Designing a minibinder against a DUF6881 domain-containing protein

The target is a DUF6881 domain-containing protein from Micrococcales.

Target sequence: MISYLKVVWHHEFDDEPVFLFSEIEDGWEIRKVEKFRDGRSQYAGPEGSTGDTMLSETPMPSPAEIAEDPQFTLETIDTEDFDLEWRGAGGG

Starting binder: MDIGRALARIYLEELSRGRIRRAIAYQASDDIYYLKLYFDDDSVRVYRFDARTGEASVVDDDVREASPAAIYFIGQILLRQMRRAVAELRR

All structures and binding effects described here are predicted by computation, not measured in a laboratory.

Trial 1. Y72W/Q76L/R80V changes three residues on the binder's second helix. Y72 rests against target S56, P59, M60 and P61, Q76 hydrogen-bonds to target K32, and R80 forms a salt bridge with target E34. The variant is a poorer predicted binder, so the starting design remains the current lead. No reliable binding pose emerges. Losing polar contacts or enlarging the ring could be responsible, but the effects cannot be separated.

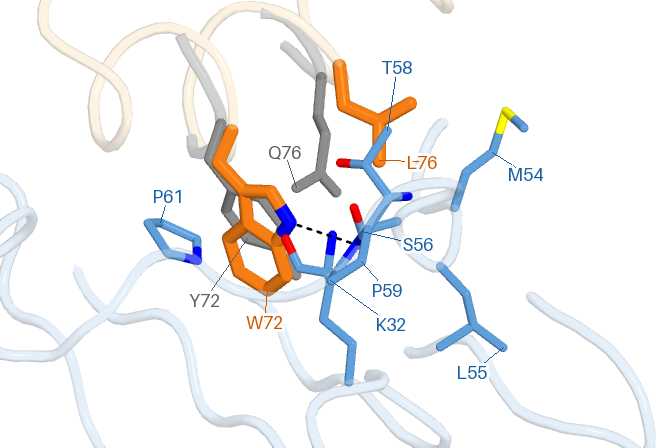
Y72W and Q76L near target K32, S56, P59 and P61, with old side chains in gray, new ones in orange and target residues in blue. Throughout, dashed lines are the polar contacts of just the one model drawn; the text goes by what most predictions agree on, which may be fewer bonds.

Trial 2. Y72Q alone replaces the tyrosine lying against target S56 and P59 to P61. The modelled interface deteriorates, and the change is dropped. The binder has no dependable placement, suggesting that a flexible amide cannot replace a broad ring on this proline and methionine surface.

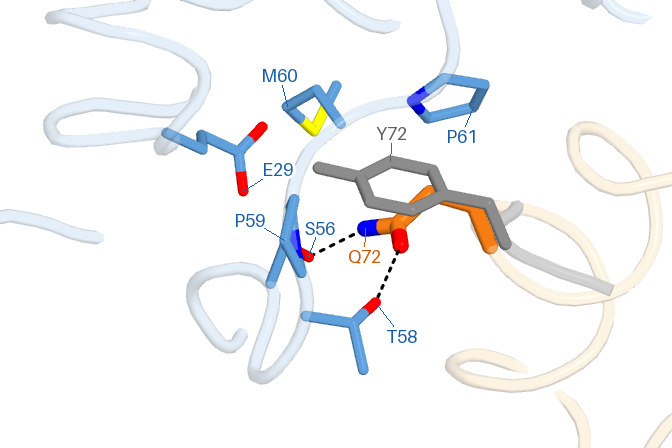
Y72Q with target S56, P59, M60 and P61.

Trial 3. P68M alters a proline at the start of the second helix that touches target E65. Predicted binding is essentially unchanged, and the proline stays. Methionine reaches target P59 and P61, and its backbone hydrogen-bonds to E65. Meanwhile binder S67 and A69 lose contact with target D69 and I66, respectively, so gains and losses may cancel.

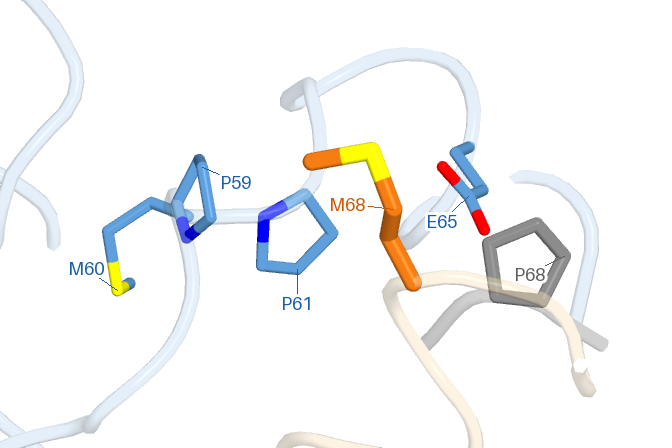
P68M beside target P59, M60, P61 and E65.

Trial 4. R22Y/A69V/Q76S spans the binder's first strand and second helix. R22 grazes target E57, A69 sits against target I66 and F72, and Q76 bonds to target K32. The combination is expected to reduce affinity and is discarded. Its pose is uncertain, so crowding by valine and the shorter reach of serine are only possible explanations.

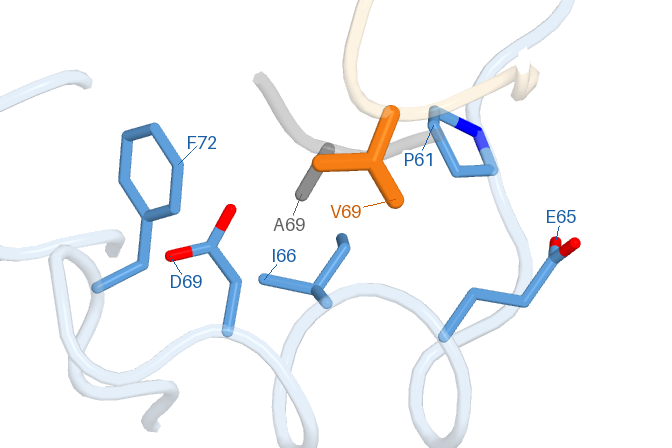
A69V among target P61, E65, I66, D69 and F72.

Trial 5. A66S changes a binder loop residue with no persistent target contact. The modelled interface is neither better nor worse, and the current lead stands. Serine also makes no lasting contact, which probably explains the indifference.

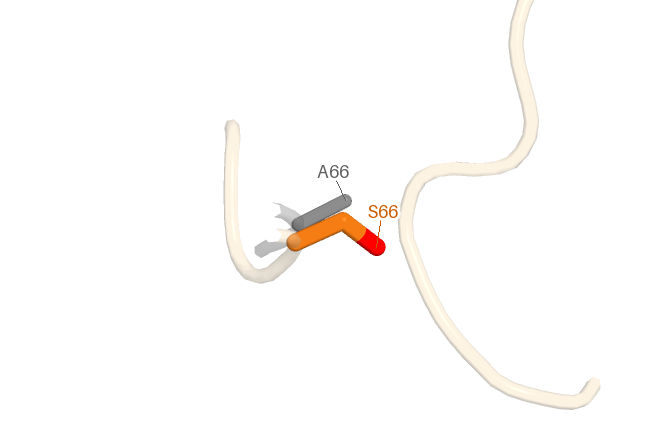
A66S, with no target residue close enough to draw.

Trial 6. I74Q replaces a helix residue that leans on the target aromatics W9 and F72. Predicted affinity stays about level, and the change is not kept. Glutamine retains W9 and hydrogen-bonds to target Q71, but gives up F72. The polar gain plausibly offsets the lost packing.

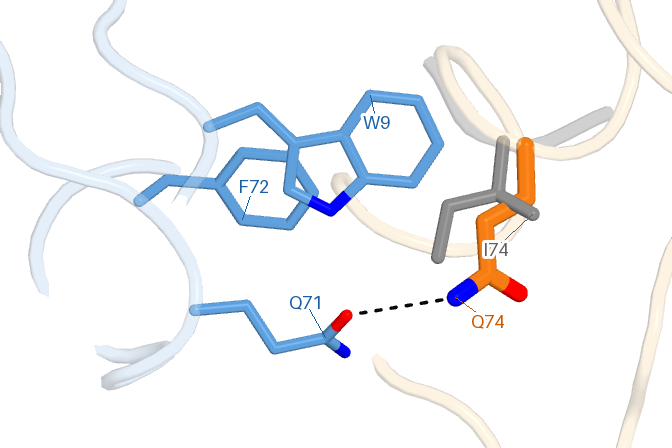
I74Q with target W9, Q71 and F72.

Trial 7. Q81R replaces a glutamine farther along the helix that hydrogen-bonds to target E16. This makes little difference to predicted binding, so glutamine stays. Arginine forms a salt bridge with E16, and exchanging one polar link for another to the same partner apparently adds little.

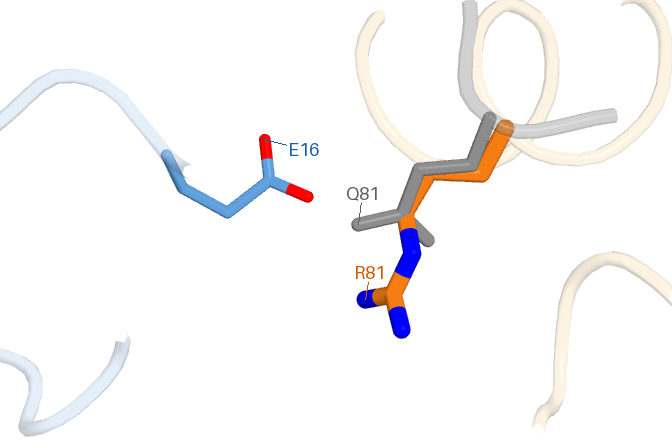
Q81R next to target E16.

Trial 8. I74Y puts a ring in place of the isoleucine touching target W9 and F72. The modelled interface improves, and this becomes the current lead. Tyrosine keeps both aromatic neighbours while hydrogen-bonding to target D69 and Q71. It probably succeeds by combining packing with polar bonding, whereas glutamine traded one for the other. Elsewhere, binder R22 and A23 gain hydrogen bonds to target E57, while binder S67 loses its bond to target D69.

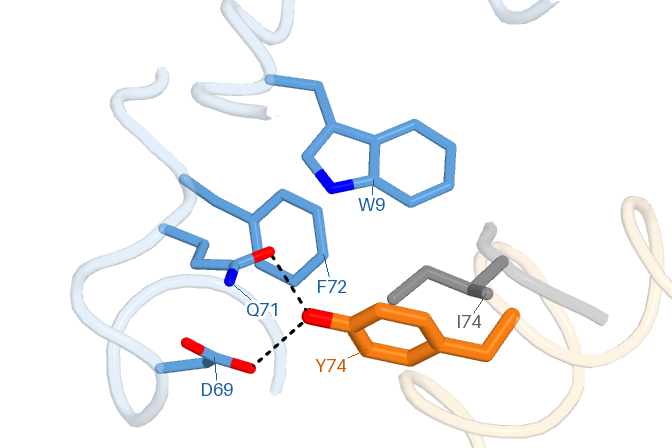
I74Y with target W9, D69, Q71 and F72.

Trial 9. Y72H shrinks a ring that, in the current lead, hydrogen-bonds to target S22, E29 and K32 and contacts S56, M60 and P61. The result is a poorer predicted binder, and tyrosine is retained. Histidine still touches M60 and P61 and finds a hydrogen bond to target T58, but loses tyrosine's polar partners. A smaller ring seems unable to span this site.

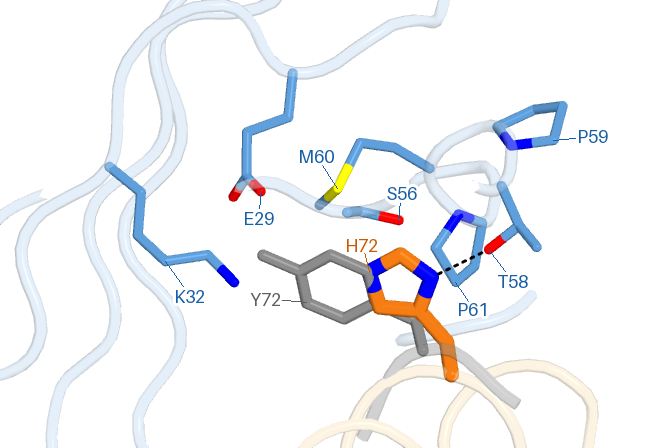
Y72H among target E29, K32, T58, M60 and P61.

Trial 10. R83F replaces an arginine late in the helix that only brushes target M54 and E57. The change is expected to reduce affinity and is set aside. Phenylalanine finds no stable partner. Such faint original contacts hardly explain the loss, though a positive charge may suit this acidic target.

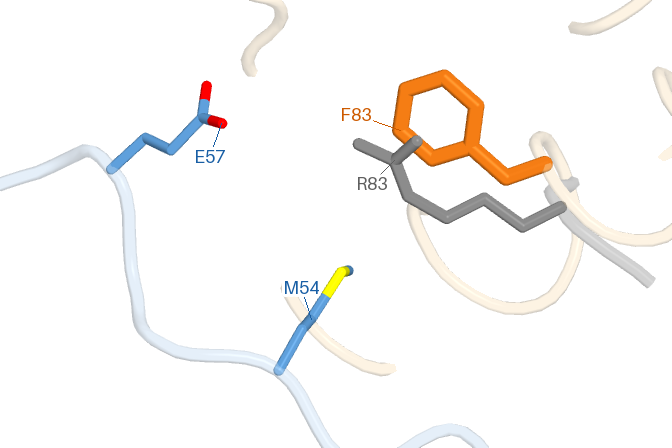
R83F near target M54 and E57.

Trial 11. In I77L/R83E/R84F, binder I77 starts out against target W9 and E16, R83 skims target M54 and E57, and R84 pairs with target D52. The modelled interface deteriorates sharply, leaving the current lead in place. No trustworthy pose is found. Removing two positive charges and adding a negative one near target acids is a likely cause, although leucine may contribute.

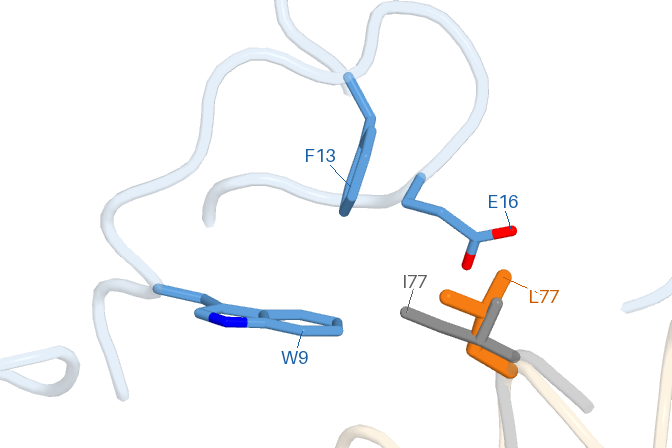
I77L with target W9, F13 and E16.

Trial 12. Y72D/Q76V/R83E replaces the tyrosine spanning target E29 to P61, the glutamine bonded to target K32, and the arginine near target E57. This is a much poorer predicted binder and is not carried forward. It lacks a convincing pose. Losing Y72 fits the earlier single changes, and the added acids could be repelled, but no one change can be blamed.

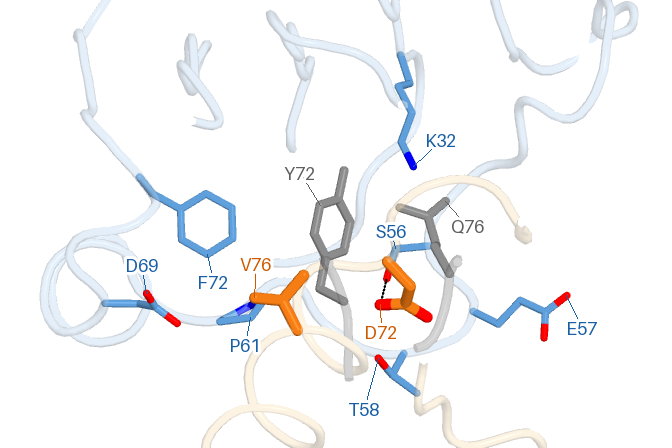
Y72D and Q76V near target K32, S56, E57, T58 and P61.

Trial 13. A23H/F73L/Q76H alters a strand residue whose backbone bonds to target E57, the phenylalanine nestled among target V7, W9, L20, I66 and F72, and the partner of target K32. Expected affinity falls steeply, and the set is rejected. The binder's position cannot be resolved. Leucine may underfill the hydrophobic pocket, though either histidine could also interfere.

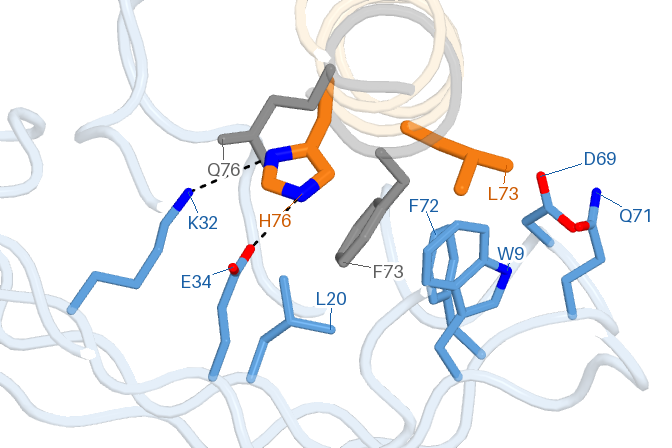
F73L and Q76H with target W9, L20, K32 and F72.

Trial 14. A23V/Y72R/Q76V changes the alanine bonded to target E57, the tyrosine on target M60 and P61, and the glutamine bonded to target K32. Here the modelled interface deteriorates greatly, and the current lead holds. Again there is no credible pose. Arginine may be a poor substitute for the ring, but its effect is entangled with those of the valines.

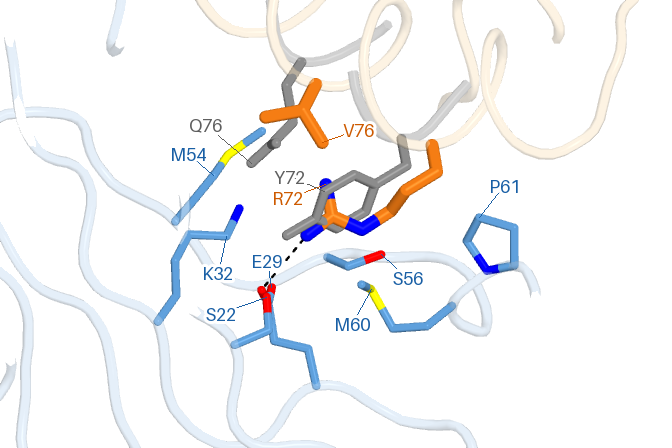
Y72R and Q76V near target S22, E29, K32, M60 and P61.

Trial 15. I77R puts a charge where isoleucine contacts target W9 and E16. It is expected to enhance affinity and joins I74Y in the current lead. Arginine lies against target F13 and forms salt bridges with D15 and E16, while binder Y74 also gains F13 but loses its bond to target D69. A long cationic side chain probably suits this boundary between aromatic residues and an acidic loop.

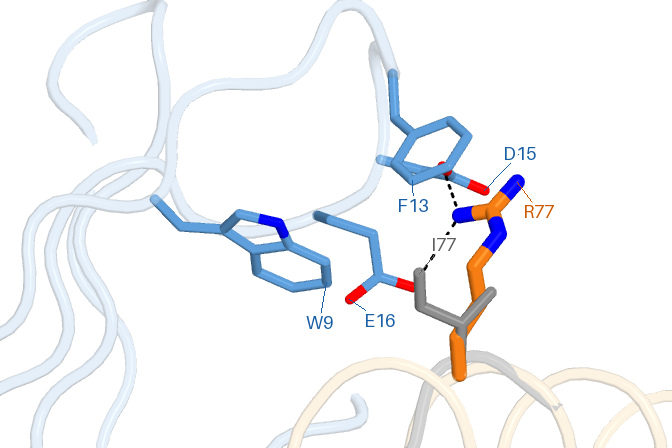
I77R with target W9, F13, D15 and E16.

Trial 16. F73W/R80Y/Q81K changes the phenylalanine in the target's hydrophobic pocket, an arginine now paired with target E16 and E34, and a glutamine that no longer has a steady partner. The variant is a better predicted binder and takes over as the current lead. The pose shifts: W73 contacts target V7, L20, M60, I66 and F72, Y80 lies on target D52 and M54, and K81 pairs with target E16. Binder R77 now reaches target E34 and D52, perhaps covering for the lost R80, while contacts from the binder's first strand to target E57 and T58 fall away. Fuller packing and rearranged charges may both help, but credit belongs to the set.

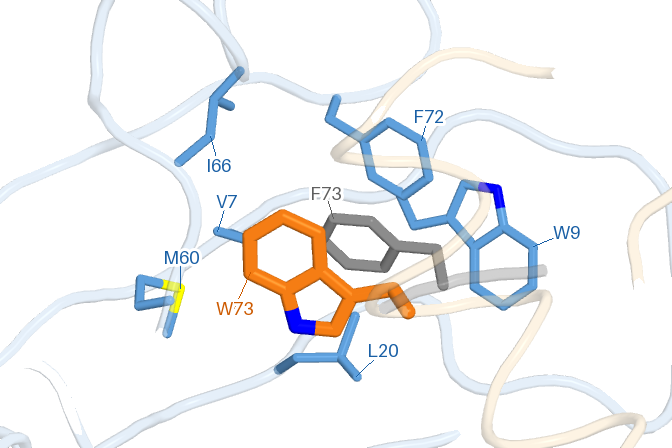
F73W among target V7, W9, L20, M60, I66 and F72.

The best design overall carries F73W/I74Y/I77R/R80Y/Q81K. It is a far better predicted binder than the start, with a confidently modelled interface.

Final binder: MDIGRALARIYLEELSRGRIRRAIAYQASDDIYYLKLYFDDDSVRVYRFDARTGEASVVDDDVREASPAAIYWYGQRLLYKMRRAVAELRR

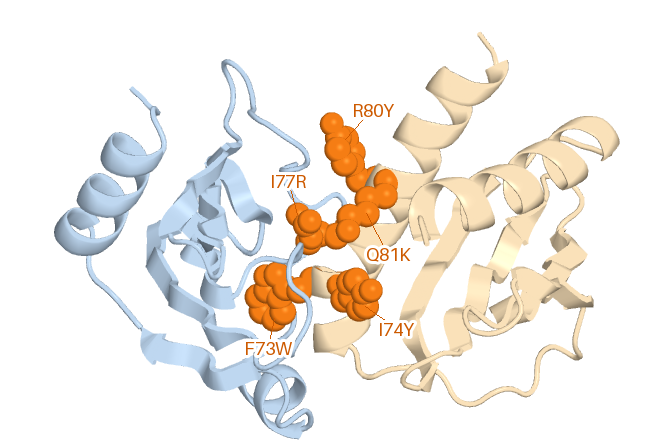
The whole final complex, with the target pale blue, the binder pale orange and side chains that differ from the start as orange spheres.

The predictions favor a binder helix with aromatic residues followed by positive charges. Position 72 prefers tyrosine against target S56 and P59 to P61. Position 73 suits a large aromatic in the pocket around target V7, L20 and I66, and position 74 favors tyrosine beside target W9. Arginine at 77 serves the acidic patch, reaching target E16, E34 and D52 in the final model.

Binder Q76 ends up hydrogen-bonding to target S56, T58 and the E57 backbone, and R83 pairs with target E57, so both look worth keeping, although Q76 is never changed alone. W73, Y80 and K81 are supported only as a group. The changes tried at binder 66 and 68 offer no predicted gain. The models argue against replacing Y72 or R83 and, less directly, against shrinking the side chain at 73 or adding acids to the binding face.